Designing an antibody against an Oxalobacter helix-turn-helix transcriptional regulator

How can an antibody grip a surface where acidic side chains lie beside leucines, phenylalanines and a methionine? Covering the greasy groups is generally favorable, but a carboxylate taken out of water needs new polar partners. This site on a helix-turn-helix transcriptional regulator from Oxalobacter poses that problem.

Target sequence, possibly one domain of the protein: MLYFAHYSNINLIIMSKLKECRKKHGLSLQLVSDELNISVSHLSRIERGRQVPSPDLAERLSDFFHGEVSEMEILYPQRFSQ

Starting antibody Fv: VH: EVQLQESGPSLVKPSQTLSLTCSVTGDSITVYSGSWIRKFPGNKLEYMGYIAFFDITGYHPSLKSRISITRDTSKNQYYLQLNSVTTEDTATYYCARGSFRYWGQGTSVTVSS VL: DIVLTQSPATLSVTPGDSVSLSCRASQSVDYYLHWYQQKSHESPRLLIKYISFRLSGIPSRFSGSGSGTDFTLSINSVETEDFGMYFCQQTLEQPWTFGGGTKLEIK

Predicted starting complex, target first:
């Protein structure tokens, strides 16, 4: 079931907590993607709320940042983004 | 499977430095933070501190003047150094991964004359 | 530091009883509250993250609830394997802190 309003809301995520955390530390998408063994495009889509990561990947991302960004913030970026 | 194992002395004299090693197998430590936790007699747990990417560390304020947490990613090991120990540092010491899903089995350390 | 107070300190029960273990925080910890079990001579085992998210492999008789400052770990029909220590932990702010624990023992 695809509605125009749902599509538009996804496009409004400007800065997720994950992206904010990564940029705060001056880390490139490439560096984090390489460390976690995922593609740059995959990480970019997660950060922008265009793809929901698996719970295991959300845990690995959160663990990388020592919980500075929570699994909840990674799994539900629209609920926590600005 | 990810496994963590603590190693080091079981007896340390007061005023000396306690040095412990956490050896990790089954995954690389570069992608995770590592933490040290201790359990005192009487079952009290204290989070001592962590080391994360780019060797960023954070320490419990009460330990900040005498604790050092480091790592060697080529050996896949974390290290704890606690200076100027007293009998109050007698505890079981654990290392754990940042999610605390994986813990070492713990190593008992007694500080005694 | 955020202080977590667990009660009761000791809870004596017969297998099959249902129990609730309390954890109260000195200030709100939002959803950053986690539960651990530690049996004799073992390392802590993470049971529940973020108040109520039970980890894979943890029996469904364990559940967590609460909000803000008041949290509960519930065990429906205690099994003999459940006896041991239970700790809550907050990860909202450094230093991360643990509660003092509740000992669950056989009556």
């Amino acid at each position: 079931m695809l509605y125009f309003a749902h599509y538009s809301n996804i496009n409004l995520i400007i800065m997720s907590k994950l992206k904010e955390c990564r940029k705060k530390h001056g880390l490139s998408l490439q560096l984090v993607s390489d460390e976690l063994n995922i593609s740059v495009s995959h990480l970019s889509r997660i950060e922008r709320g265009r793809q929901v990561p698996s719970p295991d990947l959300a845990e690995r991302l959160s663990d990388f940042f020592h919980g500075e960004v929570s699994e909840m913030e990674i799994l539900y970026p629209q609920r926590f983004s600005q | 499977e990810v496994q963590l194992q603590e190693s080091g002395p079981s007896l340390v004299k007061p005023s000396q430095t306690l040095s412990l090693t956490c050896s990790v197998t089954g995954d690389s430590i570069t992608v995770y933070s590592g933490s040290w936790i201790r359990k005192f007699p009487g079952n009290k747990l204290e989070y001592m501190g962590y080391i994360a990417f780019f060797d960023i560390t954070g320490y419990h304020p009460s330990l900040k003047s005498r604790i050092s947490i480091t790592r060697d990613t080529s050996k896949n090991q974390y290290y704890l150094q606690l200076n100027s120990v007293t009998t109050e540092d007698t505890a079981t010491y654990y290392c754990a991964r940042g999610s605390f899903r994986y813990w070492g089995q713990g190593t008992s350390v007694t500080v005694s004359s | 530091d955020i202080v977590l107070t667990q009660s009761p300190a000791t809870l004596s029960v017969t297998p099959g009883d249902s129990v609730s273990l309390s954890c109260r925080a000195s200030q709100s910890v939002d959803y950053y509250l986690h539960w651990y079990q530690q049996k004799s001579h073992e390392s802590p085992r993470l049971l529940i993250k973020y108040i109520s998210f039970r980890l894979s492999g943890i029996p469904s008789r364990f559940s967590g609830s609460g909000s803000g400052t008041d949290f509960t770990l519930s065990i429906n029909s205690v099994e003999t394997e459940d006896f041991g220590m239970y700790f809550c932990q907050q990860t909202l702010e450094q230093p991360w802190t643990f509660g003092g624990g509740t000992k669950l023992e056989i009556k």

Residues are numbered sequentially along each chain, not by an antibody scheme. Every structure, gain, loss and neutral result here is a computed estimate, not a measurement.

Q: Heavy-chain V31 rests against target E35, while light-chain Y31 hydrogen-bonds to target S70 and touches M72 and F80. What do heavy-chain V31P and light-chain Y31D do?

A: The variant is predicted to bind worse than the start. Proline keeps the contact, but aspartate finds no steady partner. Trading a packed ring for a negative charge near an acidic surface is the likely cost.

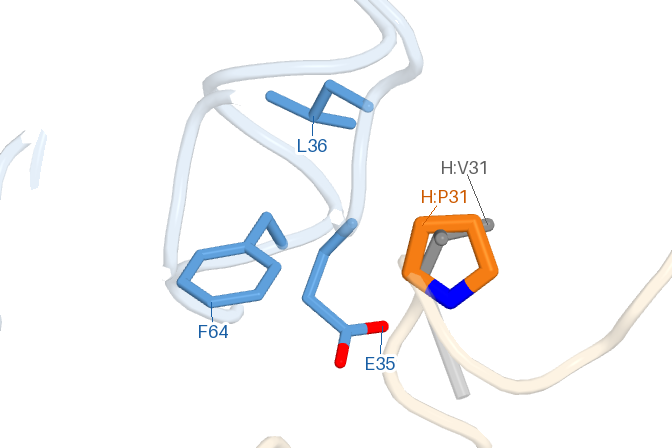
Heavy-chain V31P near target E35, L36 and F64, with the old side chain gray, the new orange and the target blue. Throughout, dashed lines are the polar contacts of just the one model drawn; the text goes by what most predictions agree on, which may be fewer bonds.

Q: Heavy-chain T30 grazes target E35 and F64. Light-chain Y50 lies against target S70, E71 and M72, hydrogen-bonding to E71. What follows from heavy-chain T30K with light-chain Y50H?

A: Predicted affinity holds about steady, and the starting design stays. Lysine makes no lasting contact. Histidine bonds to target S70 and packs against M72, E73 and F80, perhaps offsetting the lost E71 bonds.

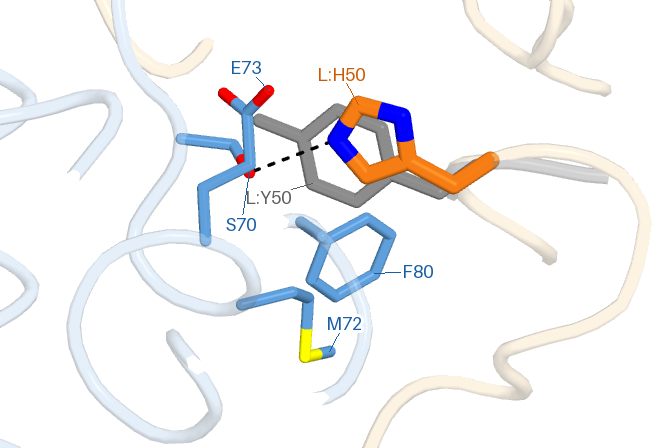
Light-chain Y50H near target S70, M72, E73 and F80, with the old binder overlaid on the new pose.

Q: Heavy-chain V31 touches target E35, and heavy-chain S99 touches target E59 and hydrogen-bonds to D63. How do V31K and S99R fare?

A: The calculation shows no real preference, so neither is kept. Arginine forms salt bridges with target D63 and E71, while lysine only brushes the surface. Gains and losses may cancel.

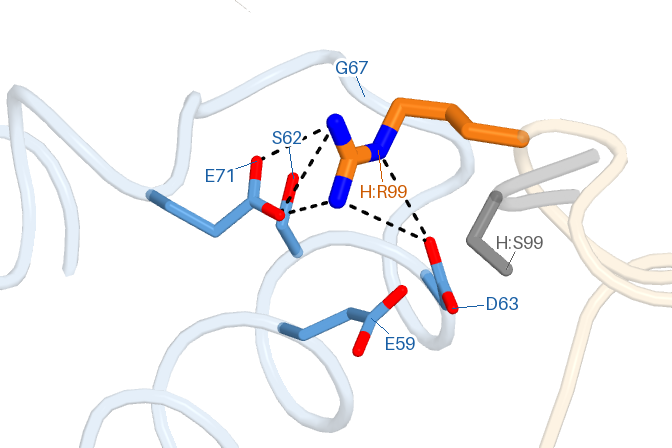
Heavy-chain S99R near target E59, D63, G67 and E71.

Q: Heavy-chain S35 skims target H66, and heavy-chain Y50 packs against it. What about S35N with Y50S?

A: Predicted affinity decreases. Both remain near target H66, but heavy-chain S33 and S99 lose hydrogen bonds to target D63, suggesting that the original pair helps position its neighbors.

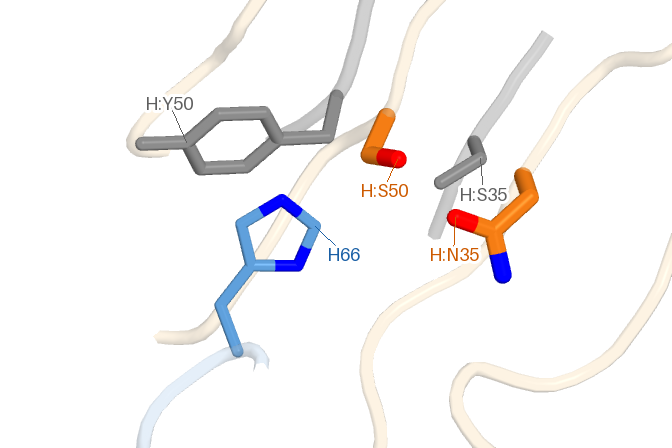
Heavy-chain Y50S and S35N beside target H66.

Q: Heavy-chain S33 hydrogen-bonds to target D63 and H66, which heavy-chain G98 hardly reaches. What is the effect of S33R and G98R?

A: The pair is disfavored by the calculation. Salt bridges form with target D63, D56 and E59, but heavy-chain Y47 and S99 lose bonds to target H66 and D63, respectively. Bulk probably disturbs this network despite the complementary charge.

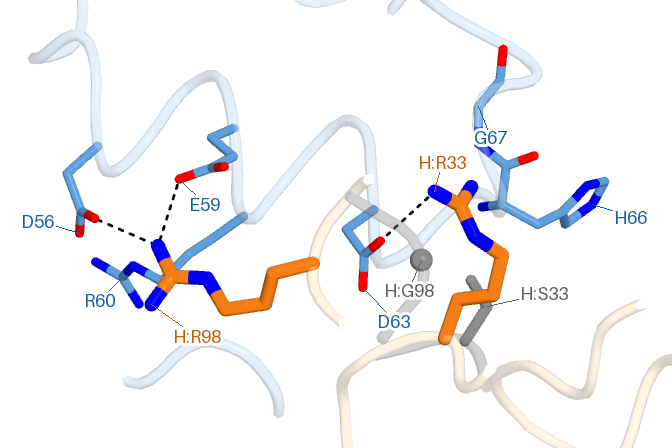
Heavy-chain S33R and G98R near target D56, E59, D63 and H66.

Q: Heavy-chain T30 brushes target E35 and F64, and heavy-chain V31 leans on that glutamate. What comes of T30R with V31P?

A: This variant is predicted to bind better and becomes the best design so far. Arginine packs against target E35 and forms a salt bridge, while proline preserves valine's contact. A fuller hold on the glutamate is the plausible reason, though neither change is tested alone.

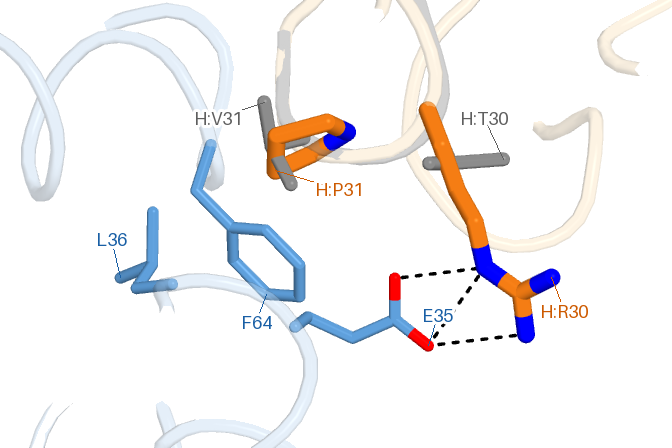
Heavy-chain V31P and T30R near target E35, L36 and F64.

Q: With heavy-chain R30 and P31 both on target E35, what do R30K and P31N do?

A: The result is predicted to bind more weakly. Lysine touches target E35 without a salt bridge and asparagine scarcely reaches it, so keeping the positive charge seems insufficient.

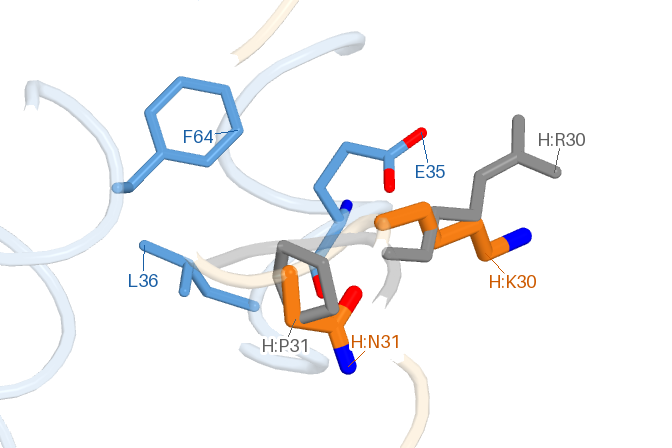
Heavy-chain P31N and R30K near target E35, L36 and F64.

Q: Light-chain Y50 spans target S70 to M72, and light-chain F53 also touches that methionine. How do Y50V and F53M compare?

A: Predicted affinity decreases sharply. Both replacements reach only target M72, and heavy-chain packing on target E35 is lost too. Valine probably cannot replace the ring's reach and hydrogen bonding.

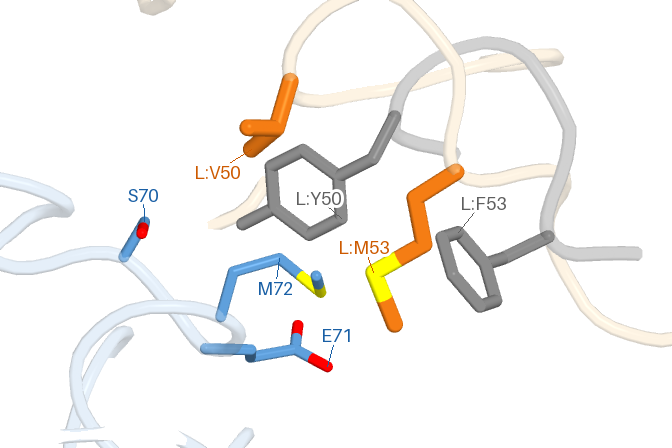
Light-chain Y50V and F53M near target S70, E71 and M72.

Q: Light-chain Y32 rests on target S70, and light-chain Q94 grazes target H66. What happens with Y32R and Q94E?

A: Predicted affinity increases, and both changes carry forward. Arginine bonds to the backbone of target G67 and E68 and pairs with E73, which light-chain Y31 now also bonds to. Glutamate stays peripheral. The added polar contacts may help, but the two contributions cannot be separated.

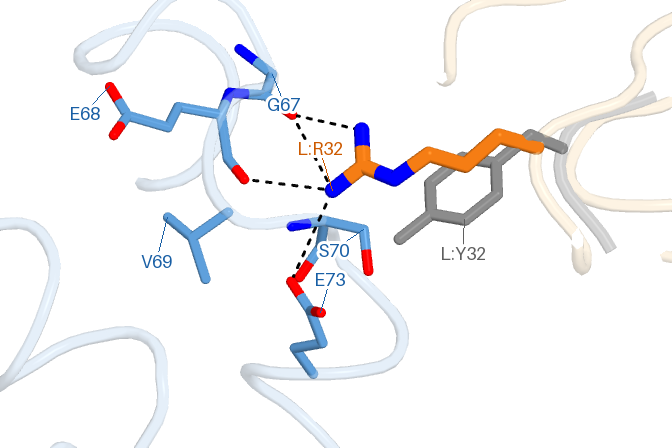
Light-chain Y32R near target G67, E68, S70 and E73.

Q: Heavy-chain G34 has no stable target contact, and heavy-chain A52 skims target F64 and H66. What do G34W and A52K bring?

A: The variant is predicted to bind more tightly and is now the best design so far. Tryptophan makes no steady contact, lysine makes only glancing ones, and heavy-chain S99 regains packing on target E59. These contacts do not really explain the gain.

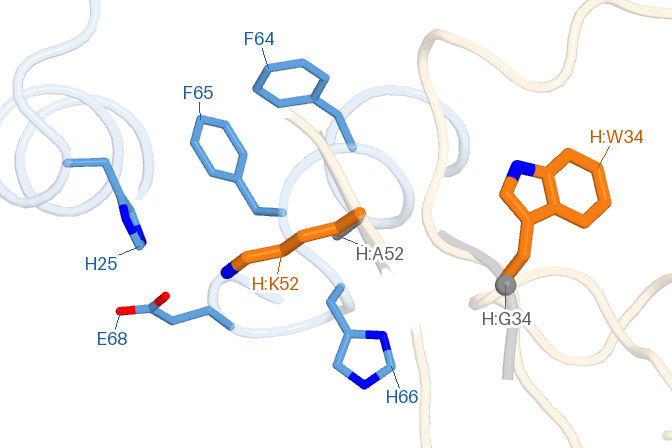
Heavy-chain A52K and G34W with target H25, F64, F65, H66 and E68.

Q: Heavy-chain Y32 hydrogen-bonds to target R60 and touches D63, while heavy-chain R97 now pairs with target E59 and D63. What about Y32F with R97K?

A: Predicted binding is essentially unchanged, and neither is adopted. Phenylalanine loses the hydrogen bond but adds target L36. Lysine keeps the bridge to target D63 while sitting near the like-charged R60. Extra packing may balance the polar losses.

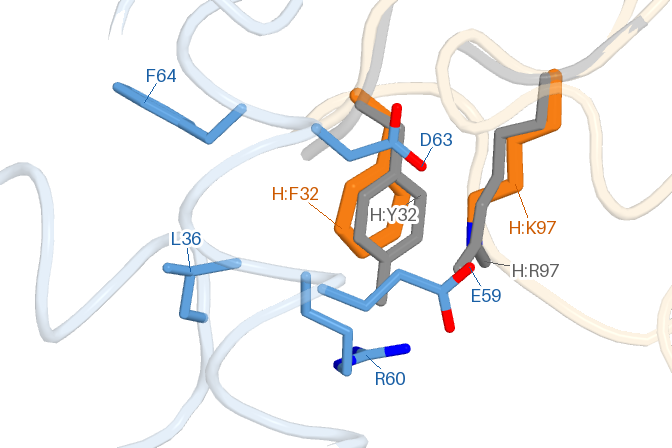
Heavy-chain Y32F and R97K near target L36, E59, R60 and D63.

Q: Heavy-chain S99 bonds to target E59 and D63, and light-chain R32 engages target G67, E68 and E73. How do heavy-chain S99G and light-chain R32F fare?

A: The calculation rates them about level with the best design so far, which stands. Glycine retains the backbone bond to target D63, and phenylalanine rests on target S70. Neither old side chain appears indispensable.

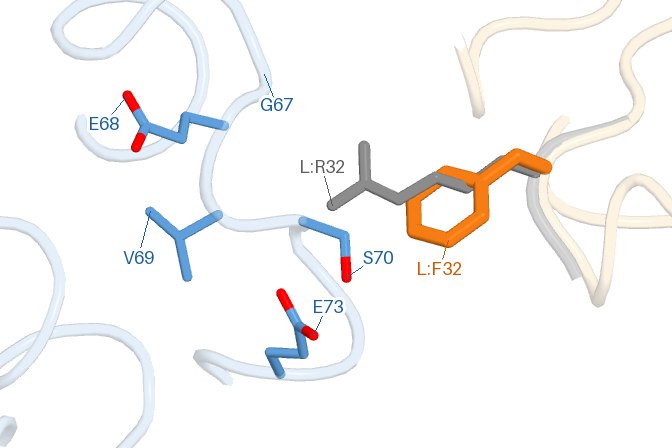
Light-chain R32F near target G67, E68, S70 and E73.

Q: Heavy-chain F53 nestles among target H25, L27, F64 and F65, and light-chain K49 pairs with target E71. What follows from heavy-chain F53D and light-chain K49G?

A: This variant is predicted to bind worse. Aspartate abandons the greasy patch and sits near the like-charged target E35. Glycine loses the salt bridge, though heavy-chain R101 picks up target E71. Lost hydrophobic packing and charge repulsion probably both contribute.

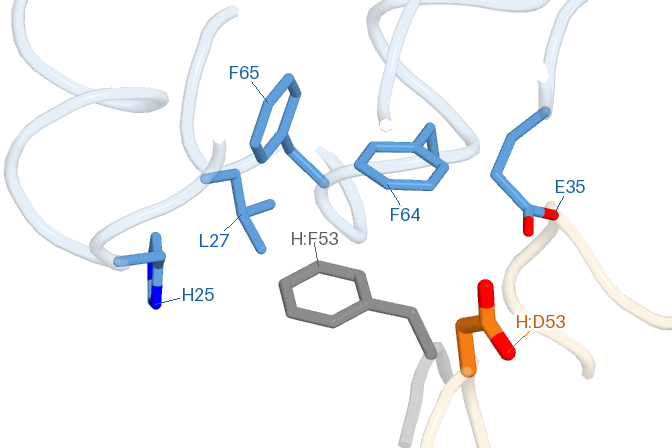
Heavy-chain F53D near target H25, L27, E35, F64 and F65.

Q: Heavy-chain Y50 lies against target H66, and heavy-chain G98 brushes target D63. What do Y50F and G98L do?

A: They are disfavored by the calculation. Phenylalanine keeps its contact and leucine packs against target D63 and H66, but heavy-chain S33, Y47 and S99 each lose a hydrogen bond. Crowding by leucine is a reasonable suspect.

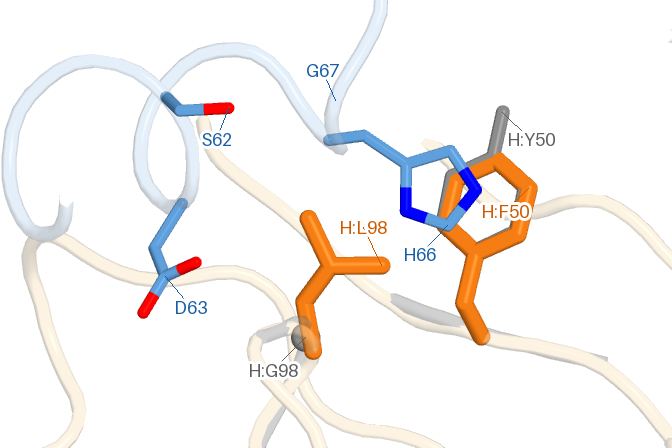
Heavy-chain G98L and Y50F near target S62, D63, H66 and G67.

Q: Heavy-chain R30 forms a salt bridge with target E35, which heavy-chain P31 also touches. What is the effect of R30Y and P31R?

A: Predicted affinity hardly moves, and the changes are dropped. Both new residues pack against target E35, and arginine bonds to its backbone, although near target R60. This alternative hold may substitute for the salt bridge.

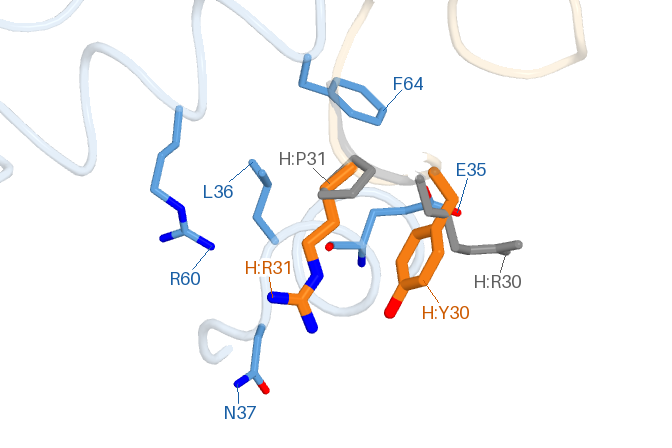
Heavy-chain P31R and R30Y near target E35, L36 and R60.

Q: Heavy-chain Y50 touches target H66, and light-chain Y50 covers target S70 to M72. What comes of heavy-chain Y50Q with light-chain Y50E?

A: The variant is predicted to bind more weakly. Glutamine adds a hydrogen bond to target H66, but glutamate retains only target M72, and light-chain Y31 loses contacts too. An acid probably suits the neighborhood of target E71 poorly.

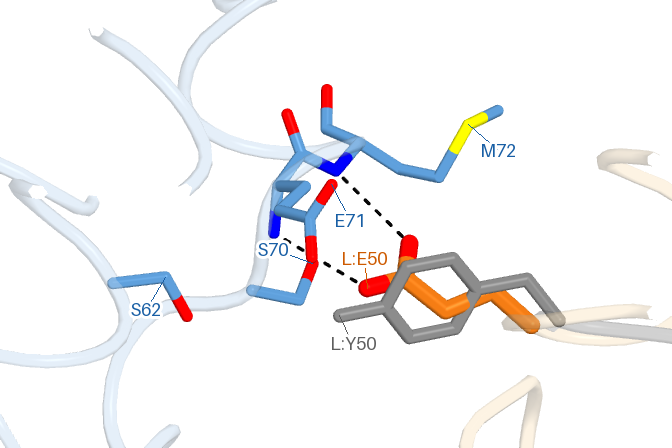
Light-chain Y50E near target S70, E71 and M72.

Q: Heavy-chain Y32 contacts target R60 and D63, and heavy-chain F54 covers target L27 and L31. How do Y32W and F54Y compare?

A: Predicted affinity decreases. Both rings keep their packing partners, but the hydrogen bond to target R60 goes, as does one from heavy-chain S99 to target D63. The larger ring, or a hydroxyl beside leucines, could be responsible.

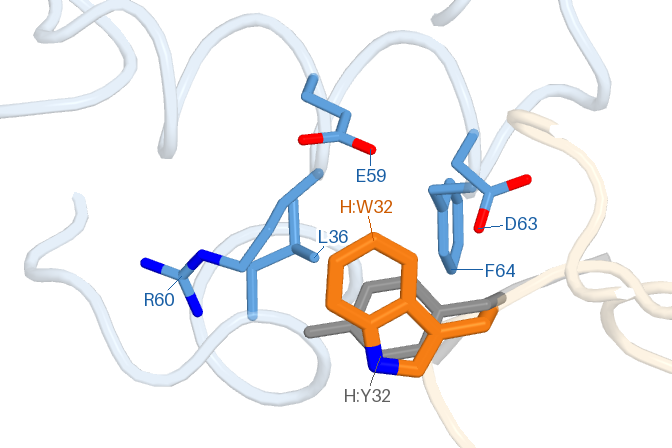
Heavy-chain Y32W near target L36, R60 and D63.

Q: Heavy-chain G98 grazes target D63, and light-chain Y50 lies along target S70 to M72. What happens with heavy-chain G98F and light-chain Y50V?

A: This combination is predicted to bind far worse. Phenylalanine touches target S62, D63, H66 and G67, but several hydrogen bonds to D63 disappear. Valine again reaches only target M72. Crowding at one position likely compounds lost coverage at the other.

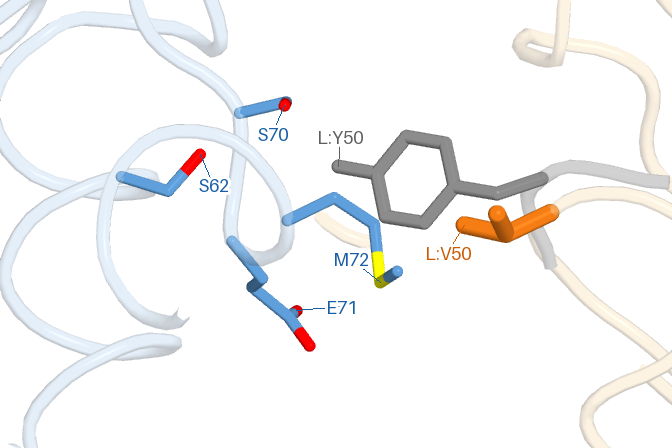
Light-chain Y50V near target S70, E71 and M72.

The best design overall carries heavy-chain T30R, V31P, G34W and A52K with light-chain Y32R and Q94E. It is predicted to bind far better than the start, and its interface is modelled with confidence.

Final sequence: VH: EVQLQESGPSLVKPSQTLSLTCSVTGDSIRPYSWSWIRKFPGNKLEYMGYIKFFDITGYHPSLKSRISITRDTSKNQYYLQLNSVTTEDTATYYCARGSFRYWGQGTSVTVSS VL: DIVLTQSPATLSVTPGDSVSLSCRASQSVDYRLHWYQQKSHESPRLLIKYISFRLSGIPSRFSGSGSGTDFTLSINSVETEDFGMYFCQQTLEEPWTFGGGTKLEIK

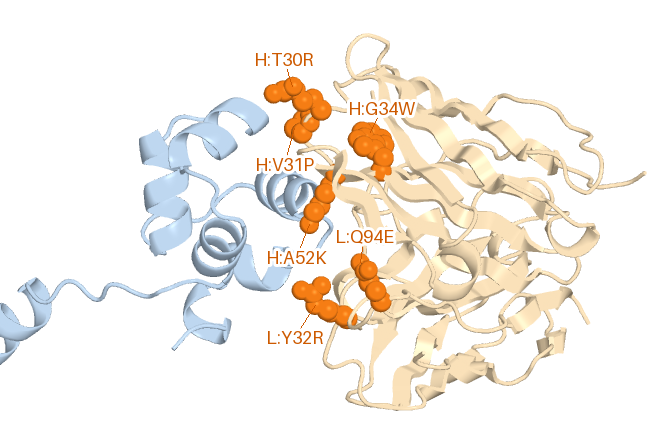
The final complex, with the target pale blue, the binder pale orange and side chains that differ from the start as orange spheres.

The predictions favor an undisturbed hydrogen-bond network around target D63 and H66, with small residues at heavy-chain S33 and G98 and support from heavy-chain Y47 and Y50. They favor hydrophobic rings at heavy-chain F53 and F54 over the patch around target L27, and hydrogen-bonding rings at light-chain Y31 and Y50 along target S70 to M72, with histidine apparently tolerated at the latter.

Around that core, the favored design meets acids with bases: heavy-chain R30 at target E35, heavy-chain R97 and R101 at target E59, light-chain K49 at target E71, and light-chain R32 at target E73. Some of these bridges appear replaceable, and extra ones guarantee nothing. Because the changes all come in pairs, single-position lessons remain inferences, but the predictions argue against bulk at heavy-chain 98, valine at light-chain 50, and acids in place of the rings at heavy-chain 53 and light-chain 31 and 50.